# Redesigning a minibinder against an unc-13 homolog

The target was protein unc-13 homolog C-like from Galleriinae, and the sequence used may represent a single domain. Its binding site spanned helices, strands and connecting loops, against which a minibinder of 70 residues laid three helices.

Target sequence: MEALHTTMAALMEHFNKKMAEFQNELQTQKESTTPTTISSLESNFKVFQKFVNIALTSLQQQMELLTRQQDQMEMRSRRKMLLFHGIPESQRESVSQVISKIIVEKLDISDFSADQIDQSRRLGLFKKEKSRPILVKFRDLEMRNEVWYSKTKLKGCGITVSEFLTAVRHEAFLAARQHFGIKKCWTHDGVVIITGTDGTRHRITSMSEINKLVNSSQSLAAEASSNQSTSTCSTVPASRAKRVKK

Starting binder sequence: QELSDEEEIKAQLSYFSSKEEYEYYMRLYDRREKAKEKLKKRMKEKGEYDENKLYEALDDDSFFDASLLQ

The predicted pose of the binder on its target:
């Protein structure tokens, strides 16, 4: 954020400098006797406008890169975490013991113990008759992965397991499911995987990537429709050629 | 012995990248609970209530997303 603020301040200073130069050129041309000032001003404005657009585009690209890098570092810090949903709350529960029991008994990982959990807790504020998800951070990645790849054994138990995505990725995941269908979208190592209608797998981590994918699909559909319309218009040029007179 | 709501939130914020992310997930979980109650009520009206089926249906985010984004 500090580097971005410095870059934006420099861009604003440069923009203000160019505007002052443009205003000085305008004043100089008002003192000139030549009547061509409007065309010159238009040309100068278009050059300035192009410069501003290039600078704004570059800044946007830098912001997108930094945002991606921040998200990647956050996902790296969450690589040993899983969320457990659907586990009933009880008074005086030990979250780590509840999770350990589920892992041993329902996932058949008999050598698992609470010692392999680094941190665990219910997320959110307690409310009566609510079942809050449990965030679990495992001590090592191999155990987290064994739990993750065993999660299908929970089918029929009312318990589900998900990755703890950043909000950016989770929003993209939900949007992907809305556009492409629940069964076409899942997550793997923090990445949203989307199976296209042609069987191609797309790997995305942000809303901008979802928007690009949707826009490409809509553009292809419009192109296919336009091609069908164009094929019916091929007879017009031949009929025009017949009506030439001398 | 018990933490106040403010102290509990402060303790949980360490798991999130920002307060805004914490609030995103809390809104999401609140919406999930509301969708769960609506589905639970519908299943009971049909006489087909099964808590395991309830959570399996919530795992299908199409129902979850449709009821939460309105």
């Amino acid at each position: 954020m500090e580097a971005l603020h410095t870059t934006m301040a420099a861009l604003m200073e440069h923009f203000n400098k160019k505007m002052a130069e443009f205003q000085n050129e305008l004043q100089t041309q008002k003192e000139s006797t030549t009547p061509t000032t409007i065309s010159s001003l238009e040309s100068n404005f278009k050059v300035f406008q192009k410069f501003v657009n290039i600078a704004l585009t570059s800044l946007q690209q830098q912001m997108e890169l930094l945002t991606r890098q921040q998200d990647q570092m956050e996902m790296r810090s969450r690589r040993k975490m899983l969320l457990f949903h659907g586990i009933p709350e009880s008074q005086r529960e030990s979250v780590s013991q509840v999770i350990s029991k589920i892992i041993v008994e329902k996932l058949d990982i008999s050598d698992f113990s609470a010692d392999q959990i680094d941190q665990s807790r219910r997320l959110g504020l307690f409310k009566k008759e609510k079942s809050r998800p449990i965030l679990v951070k495992f001590r090592d990645l191999e155990m987290r992965n064994e739990v993750w790849y065993s999660k299908t054994k929970l089918k029929g138990c009312g318990i589900t397991v998900s990755e703890f995505l950043t909000a950016v990725r989770h929003e993209a995941f939900l949007a992907a499911r809305q556009h492409f269908g629940i069964k076409k979208c899942w997550t793997h190592d923090g990445v949203v995987i989307i199976t296209g209608t042609d069987g191609t797998r797309h790997r995305i981590t942000s809303m901008s990537e979802i928007n690009k994918l949707v826009n490409s699909s809509q553009s292809l559909a419009a192109e296919a429709s336009s091609n069908q319309s164009t094929s019916t218009c091929s007879t017009v040029p031949a009929s025009r050629a017949k009506r030439v007179k001398k | 012995q018990e933490l106040s709501d403010e102290e509990e939130i402060k303790a949980q914020l360490s798991y999130f990248s920002s307060k805004e992310e914490y609030e995103y997930y809390m809104r999401l979980y609140d919406r999930r609970e509301k969708a769960k109650e609506k589905l639970k009520k519908r299943m009971k009206e049909k006489g087909e209530y099964d808590e395991n089926k309830l959570y399996e249906a919530l795992d299908d985010d199409s129902f979850f997303d449709a009821s939460l984004l309105q």

All structures and effects on binding described here came from computational prediction, not from experiment. Each trial applied a set of binder changes to the running best, initially the starting design, and was compared with it.

## Helix 2 and its neighbouring contacts

Trial 1 made Glu21Pro/Tyr25Arg/Asp61Thr. Binder Glu21 had formed a salt bridge with target Arg78 and a hydrogen bond to the backbone of target Ala167. Tyr25 had rested on target Phe164 and His170, and Asp61 had paired with target Arg177. The variant was predicted to bind far worse and could not be placed reliably on the target. Proline may have disturbed helix 2, and arginine probably replaced a buried ring poorly.

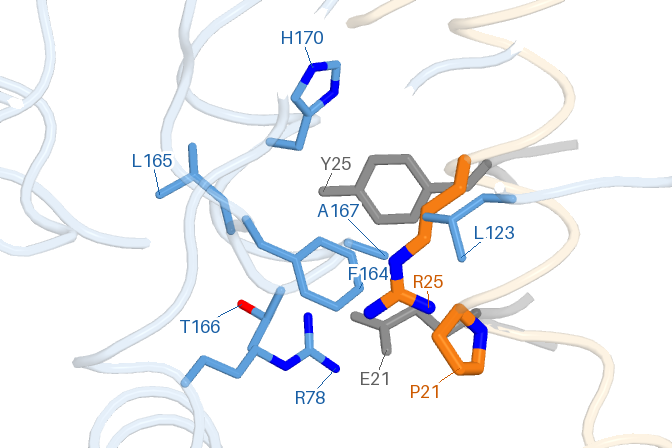
Tyr25Arg and Glu21Pro, overlaid on the earlier pose near target Arg78, Phe164 and His170, with old side chains gray, new ones orange and target residues blue. Dashes in these pictures mark polar contacts in a single prediction; some don't hold up in repeat predictions, and the text doesn't count them.

Trial 2 introduced Ser17His/Asp59Leu, replacing residues that touched target Glu74 and Thr160, respectively. Predicted binding was about the same, and the starting design was retained. Both contacts survived and His17 added a hydrogen bond to target Gln70, apparently with little net benefit.

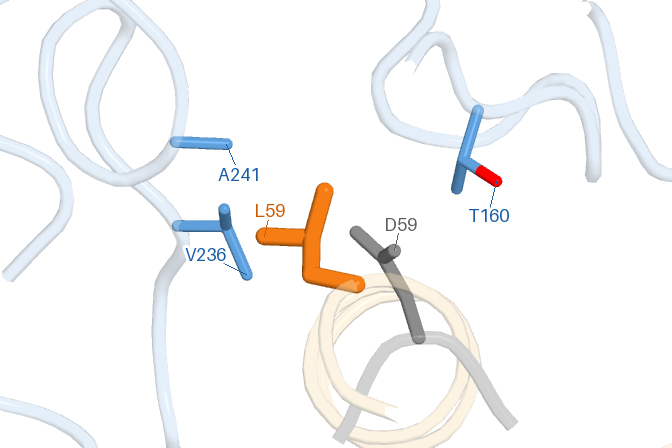
Asp59Leu with target Thr160, Val236 and Ala241.

In trial 3, Glu33Met/Ser62Glu altered residues lying against target Lys130 and Ile182, respectively. The variant was predicted to bind no better or worse and was not kept. The binder shifted, with Met33 touching target Lys130 and Ser131, and Glu62 meeting target His85 and hydrogen bonding to His170. The new arrangement seemed merely to exchange comparable contacts.

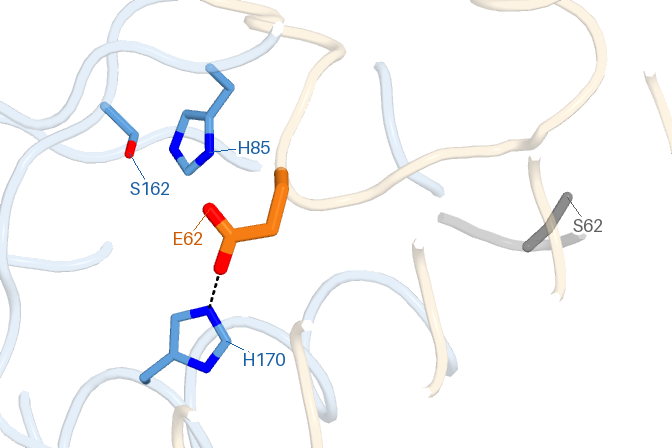
Ser62Glu with target His85, Ser162 and His170, the old binder overlaid on the new pose.

Trial 4 combined Tyr15His/Tyr24Pro/Asp61Gly. Binder Tyr15 had covered target Gln119, Arg121 and Leu135, Tyr24 had lain along target Ala167, His170 and Glu171, and Asp61 had paired with target Arg177. This design was predicted to bind much worse, with no dependable placement. Proline was a plausible cause, since it removed a ring and tends to break helices.

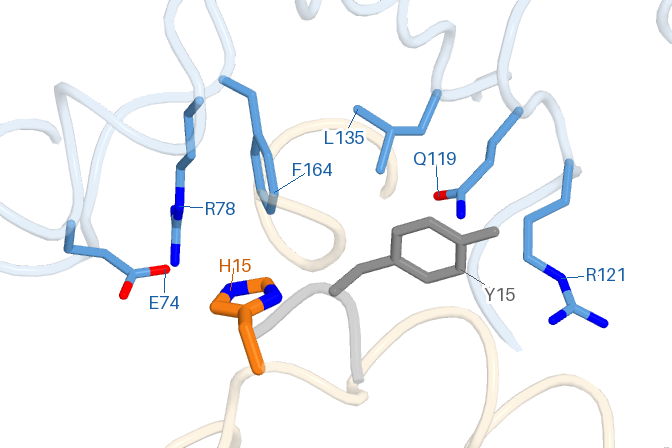
Tyr15His, overlaid on the earlier pose near target Gln119, Arg121 and Leu135.

Glu21Leu/Tyr29Gln/Lys36Arg followed in trial 5. Besides replacing the partner of target Arg78, it removed a ring from target Leu123 and Pro133 and altered a lysine that grazed target Ser131. The variant was predicted to bind far worse, and its position was uncertain. Leucine cannot make the polar bonds of Glu21, and glutamine probably suited the nonpolar patch less well than tyrosine.

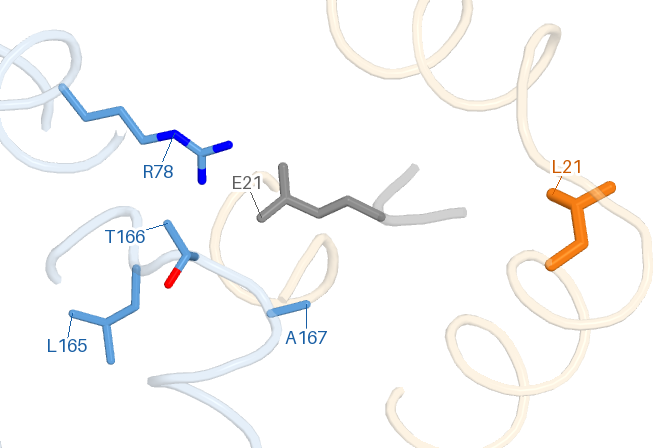
Glu21Leu, overlaid on the earlier pose near target Arg78 and Ala167.

Trial 6 tested Ser17Tyr/Tyr25Leu/Met26Gln. The old residues had touched target Glu74, the target's Phe164 and His170, and its Leu123 and Gly124, respectively. Again the design was predicted to bind much worse and had no trustworthy pose. A smaller side chain at 25 and a more polar one at 26 may have undermined the central packing.

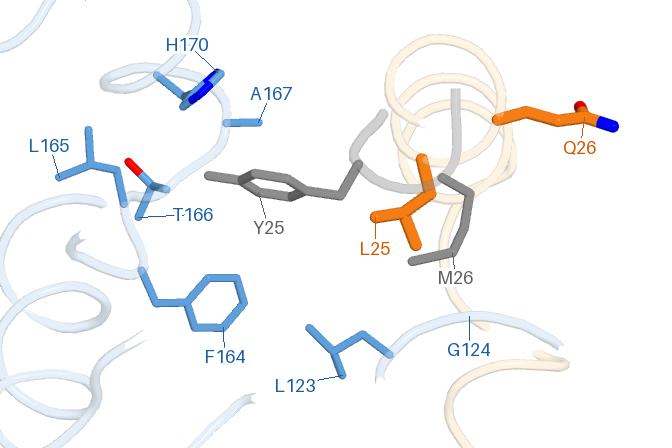
Tyr25Leu and Met26Gln, overlaid on the earlier pose near target Leu123, Phe164 and His170.

## The target helix around His170 and the segment around Leu123

Trial 7 made Leu28Tyr/Asp61Val, replacing a leucine on target His170 and the aspartate paired with target Arg177. The variant was predicted to bind better and became the running best. Tyr28 reached target Leu174 as well as His170, whereas Val61 only brushed target Ile182. The backbone of binder Asp59 now hydrogen bonded to target Arg177. Broader coverage by the ring may have helped, although neither change was tested alone. The salt bridge at 61 was evidently dispensable, so its loss alone was unlikely to explain trials 1 and 4.

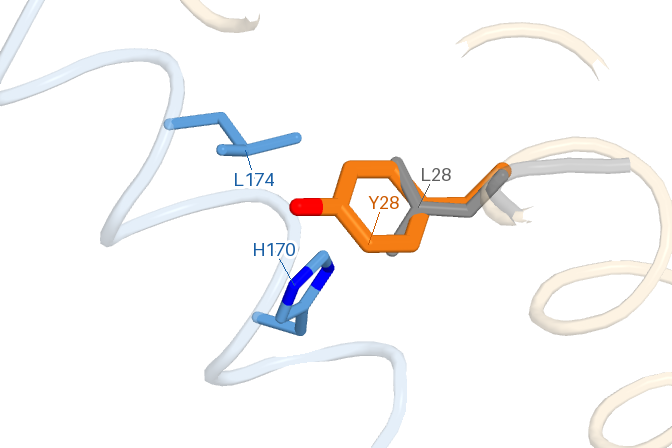
Leu28Tyr with target His170 and Leu174.

Trial 8 applied Gln12Asn/Glu21Leu/Tyr28Leu, reverting the new ring and again replacing the partner of target Arg78. Binder Gln12 had hydrogen bonded to the backbone of target Arg122 and Gly124. The design was predicted to bind far worse than the running best, and no reliable complex emerged. Asparagine may have been too short to reach that backbone, but Glu21Leu, shared with trial 5, was also suspect.

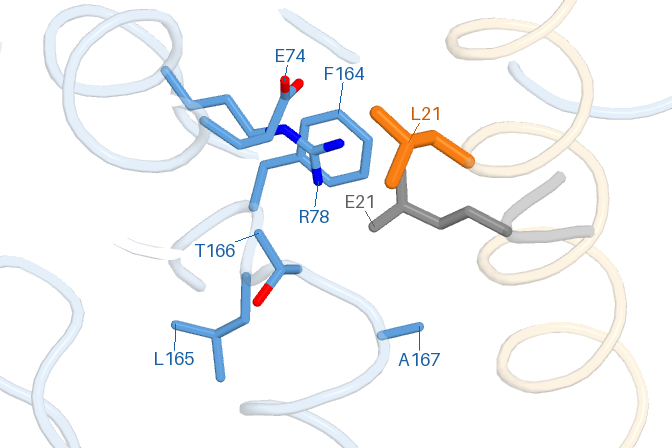
Glu21Leu, overlaid on the earlier pose near target Glu74, Arg78 and Ala167.

Trial 9 introduced Glu8Met/Phe16Leu/Lys53Glu. Binder Glu8 had paired with target Arg121 and touched Leu125, Phe16 had bridged target Leu123 and Phe164, and Lys53 had no persistent contact. The variant was predicted to bind substantially worse. In a shifted pose, Met8 kept only target Leu125 and Leu16 only target Phe164. Losing both the salt bridge and the ring's reach probably loosened this end of the binder.

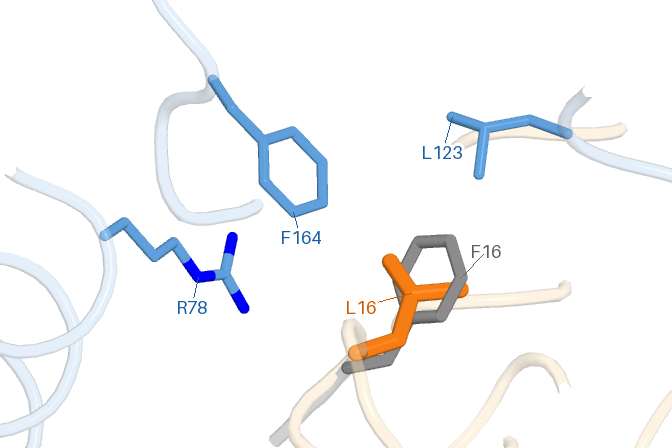
Phe16Leu with target Arg78, Leu123 and Phe164.

Trial 10 combined Tyr25Trp/Tyr55Asn/Phe64Tyr. Binder Tyr25 had packed against target Phe164 and His170 and hydrogen bonded to the Leu165 backbone. Tyr55 had touched target His85 and Gly86, and Phe64 had skimmed target Gln178 and Ile182. This design was predicted to bind better, and all three changes were carried forward.

Trp25 preserved the packing without the hydrogen bond, Asn55 met target Gly158, and Tyr64 settled on target Leu174, Ala175 and Gln178. Binder Tyr29 also gained a hydrogen bond to target His85. Credit could not be divided, but alongside the arginine and leucine variants, the result suggested that position 25 needed a large aromatic face more than a hydroxyl.

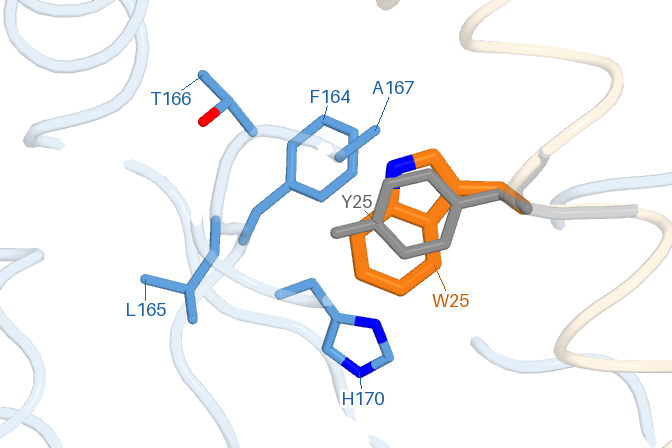
Tyr25Trp with target Phe164, Leu165 and His170.

## Helix 3, the tail and the target loop around Gly156

Trial 11 made Glu56Lys/Ser67Glu/Leu68Tyr. Binder Glu56 had touched target Lys155 and Thr160 and hydrogen bonded to the backbone of target Gly156, Cys157 and Gly158, while the two tail residues had no lasting contacts. The variant was predicted to bind worse. The pose moved and Lys56 disengaged, although Tyr68 reached target Ile182. A carboxylate can accept hydrogen bonds from backbone amides and lysine cannot, which may explain the loss.

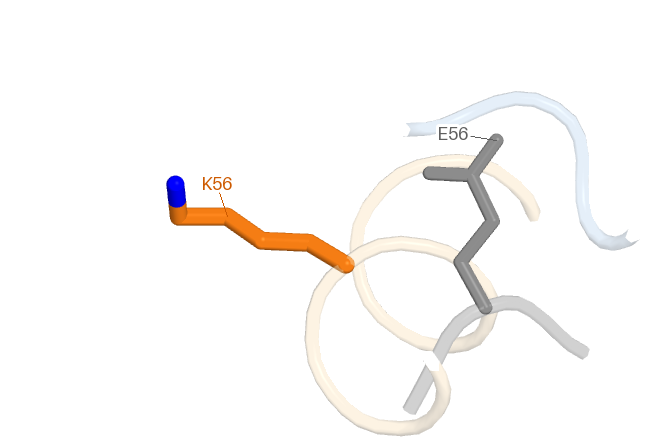
Glu56Lys, with the old binder overlaid on the new pose.

In trial 12, Arg31Glu/Asp60Glu/Asp65Gly changed a residue grazing target Leu174, one resting on target Ile182, and one with no stable partner. Predicted binding hardly changed, and the running best stood. Glu60 kept target Ile182, while Glu31 and Gly65 made no steady contact, suggesting that these positions were peripheral.

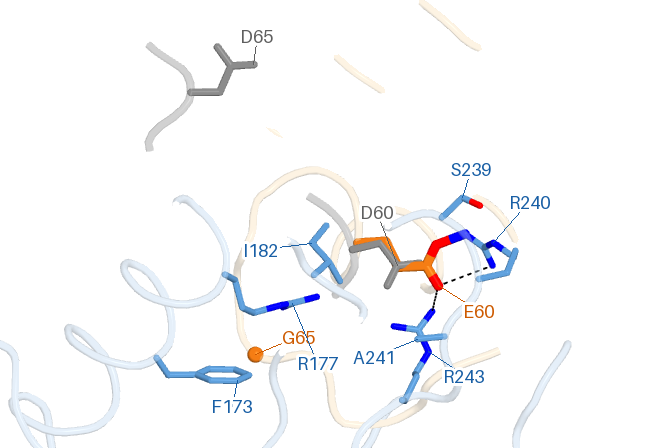
Asp60Glu and Asp65Gly with target Phe173, Arg177 and Ile182.

Trial 13 tested Asn52Lys/Asn55Lys. Both asparagines had touched target Gly158, and Asn52 had also met target Cys157 and hydrogen bonded to the Gly156 backbone. The design was predicted to bind worse. As the binder shifted, Lys52 lost contact, Lys55 lay against target Cys157, and Glu56 lost its bond to target Gly156. Long cationic side chains probably fitted poorly beside a loop that includes target Lys155.

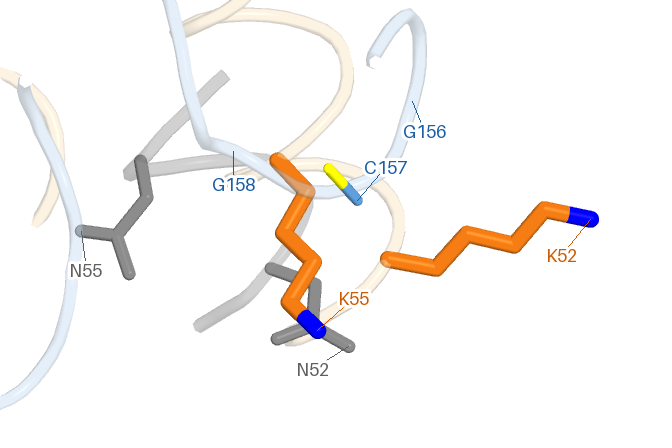
Asn55Lys and Asn52Lys with target Gly156, Cys157 and Gly158, the old binder overlaid on the new pose.

## Contacts from the target's His85 to its Arg121 strand and Arg78 helix

Trial 14 introduced Tyr29Phe/Arg31Glu/Asp60Glu. Binder Tyr29 had packed on target His85 and Pro133 and hydrogen bonded to His85, while the other two had touched target Leu174 (lightly) and Ile182. The variant was predicted to bind worse. Phe29 added target Leu83 and Leu123 to its packing but lost the hydrogen bond. Because the other changes had been tolerated in trial 12, the missing hydroxyl was the likeliest cause.

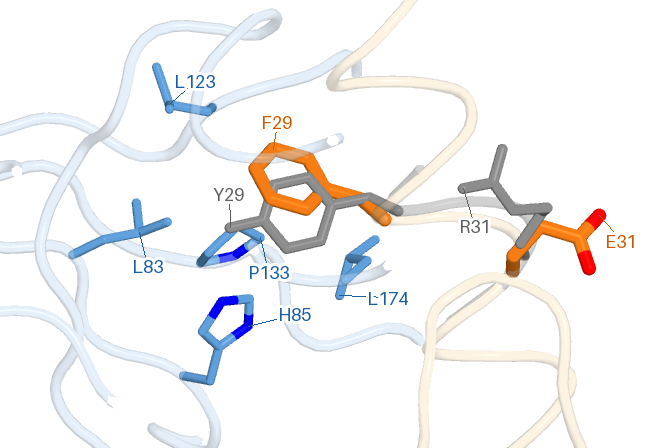
Tyr29Phe and Arg31Glu with target Leu83, His85, Pro133 and Leu174.

Tyr15Leu/Glu56Lys, in trial 15, replaced the ring over target Gln119, Arg121 and Leu135 and the glutamate bound to the target's Gly156 loop. This design too was predicted to bind worse. Leu15 no longer reached target Gln119, and Lys56 again found no steady partner. The repetition strengthened the case for glutamate at 56, though reduced coverage at 15 may have contributed.

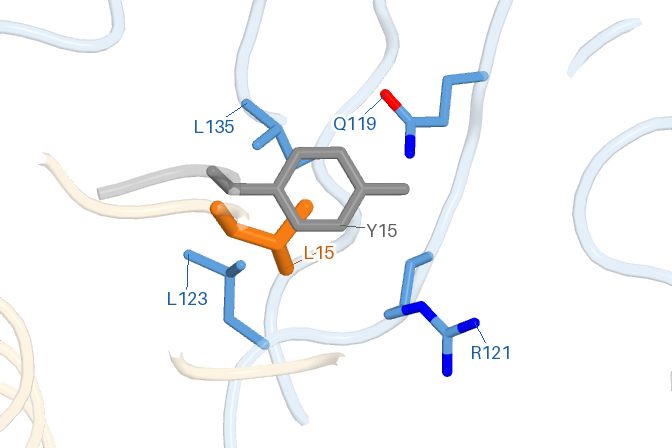
Tyr15Leu with target Gln119, Arg121 and Leu135.

Trial 16 made Arg27Asp/Phe63Pro/Ser67Glu, where only Phe63 had touched the target, faintly, at Leu174. The variant was predicted to bind about equally well and was not adopted. None of the new residues held a contact. Binder Asp60 gained a salt bridge to target Arg177 while Tyr64 lost target Gln178, perhaps offsetting each other.

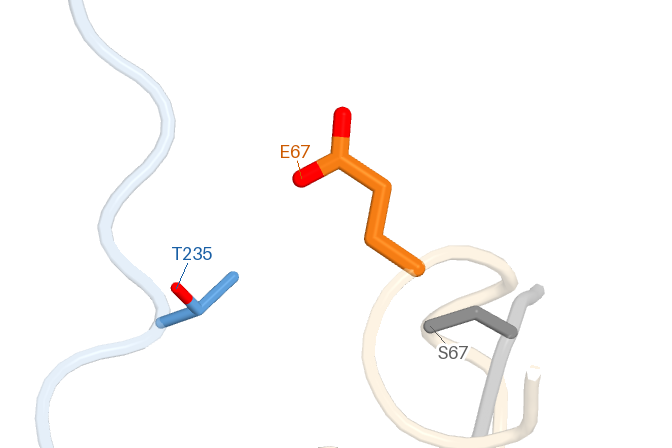
Ser67Glu with target Thr235.

Trial 17 combined Asp5Glu/Glu8Pro/Glu21Gln. Binder Asp5 and Glu8 had touched target Leu125, Glu8 had paired with target Arg121, and Glu21 had paired with target Arg78 despite lying near target Glu74. The design was predicted to bind worse. Glu5 lost contact and Pro8 barely reached target Leu125, while Gln21 hydrogen bonded to target Glu74, Arg78 and the Ala167 backbone. Removing the like-charge encounter apparently did not repay the lost salt bridges and possible strain in helix 1.

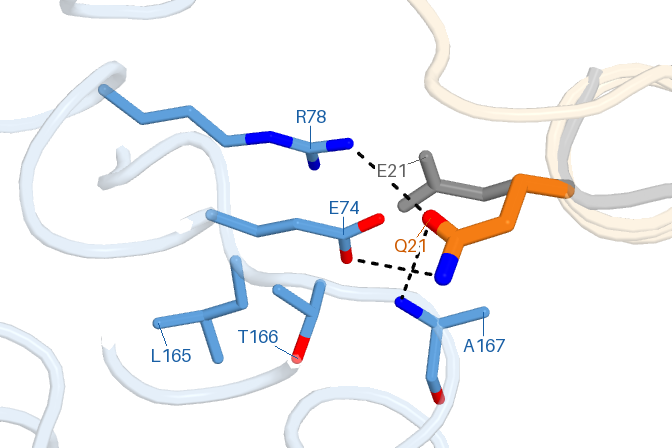
Glu21Gln with target Glu74, Arg78 and Ala167.

## The whole interface

The best design overall came from trial 10 and carried Tyr25Trp/Leu28Tyr/Tyr55Asn/Asp61Val/Phe64Tyr. It was predicted to bind better than the starting design, with a confidently modelled interface.

Final binder sequence: QELSDEEEIKAQLSYFSSKEEYEYWMRYYDRREKAKEKLKKRMKEKGEYDENKLNEALDDVSFYDASLLQ

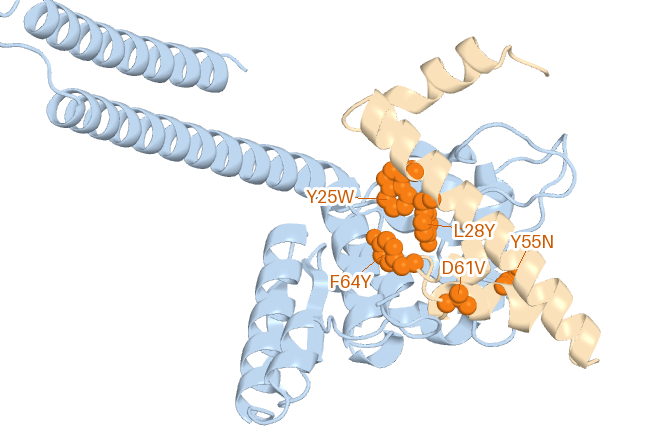
The final complex, with the target pale blue, the binder pale orange and side chains that differ from the start shown as orange spheres.

Because changes were always grouped, preferences at single positions remained inferences. The predictions favored aromatic binder residues at 24, 25, 28 and 64, covering target Phe164 and the helix from Ala167 to Gln178. They also favored Tyr29 with its hydroxyl on target His85, and Tyr15 and Phe16 over target Leu135 and Leu123.

Around these rings, the predictions favored glutamates at binder positions 8 and 21 opposite target Arg121 and Arg78, and Gln12, Asn52 and Glu56 bonding to exposed target backbone. Positions 17, 27, 31, 33, 59, 60 and much of the tail appeared tolerant. The changes to avoid, on these predictions, were prolines in the contacting helices, smaller replacements for the central rings, removal of those glutamates, and lysines facing the target loop from Lys155 to Gly158.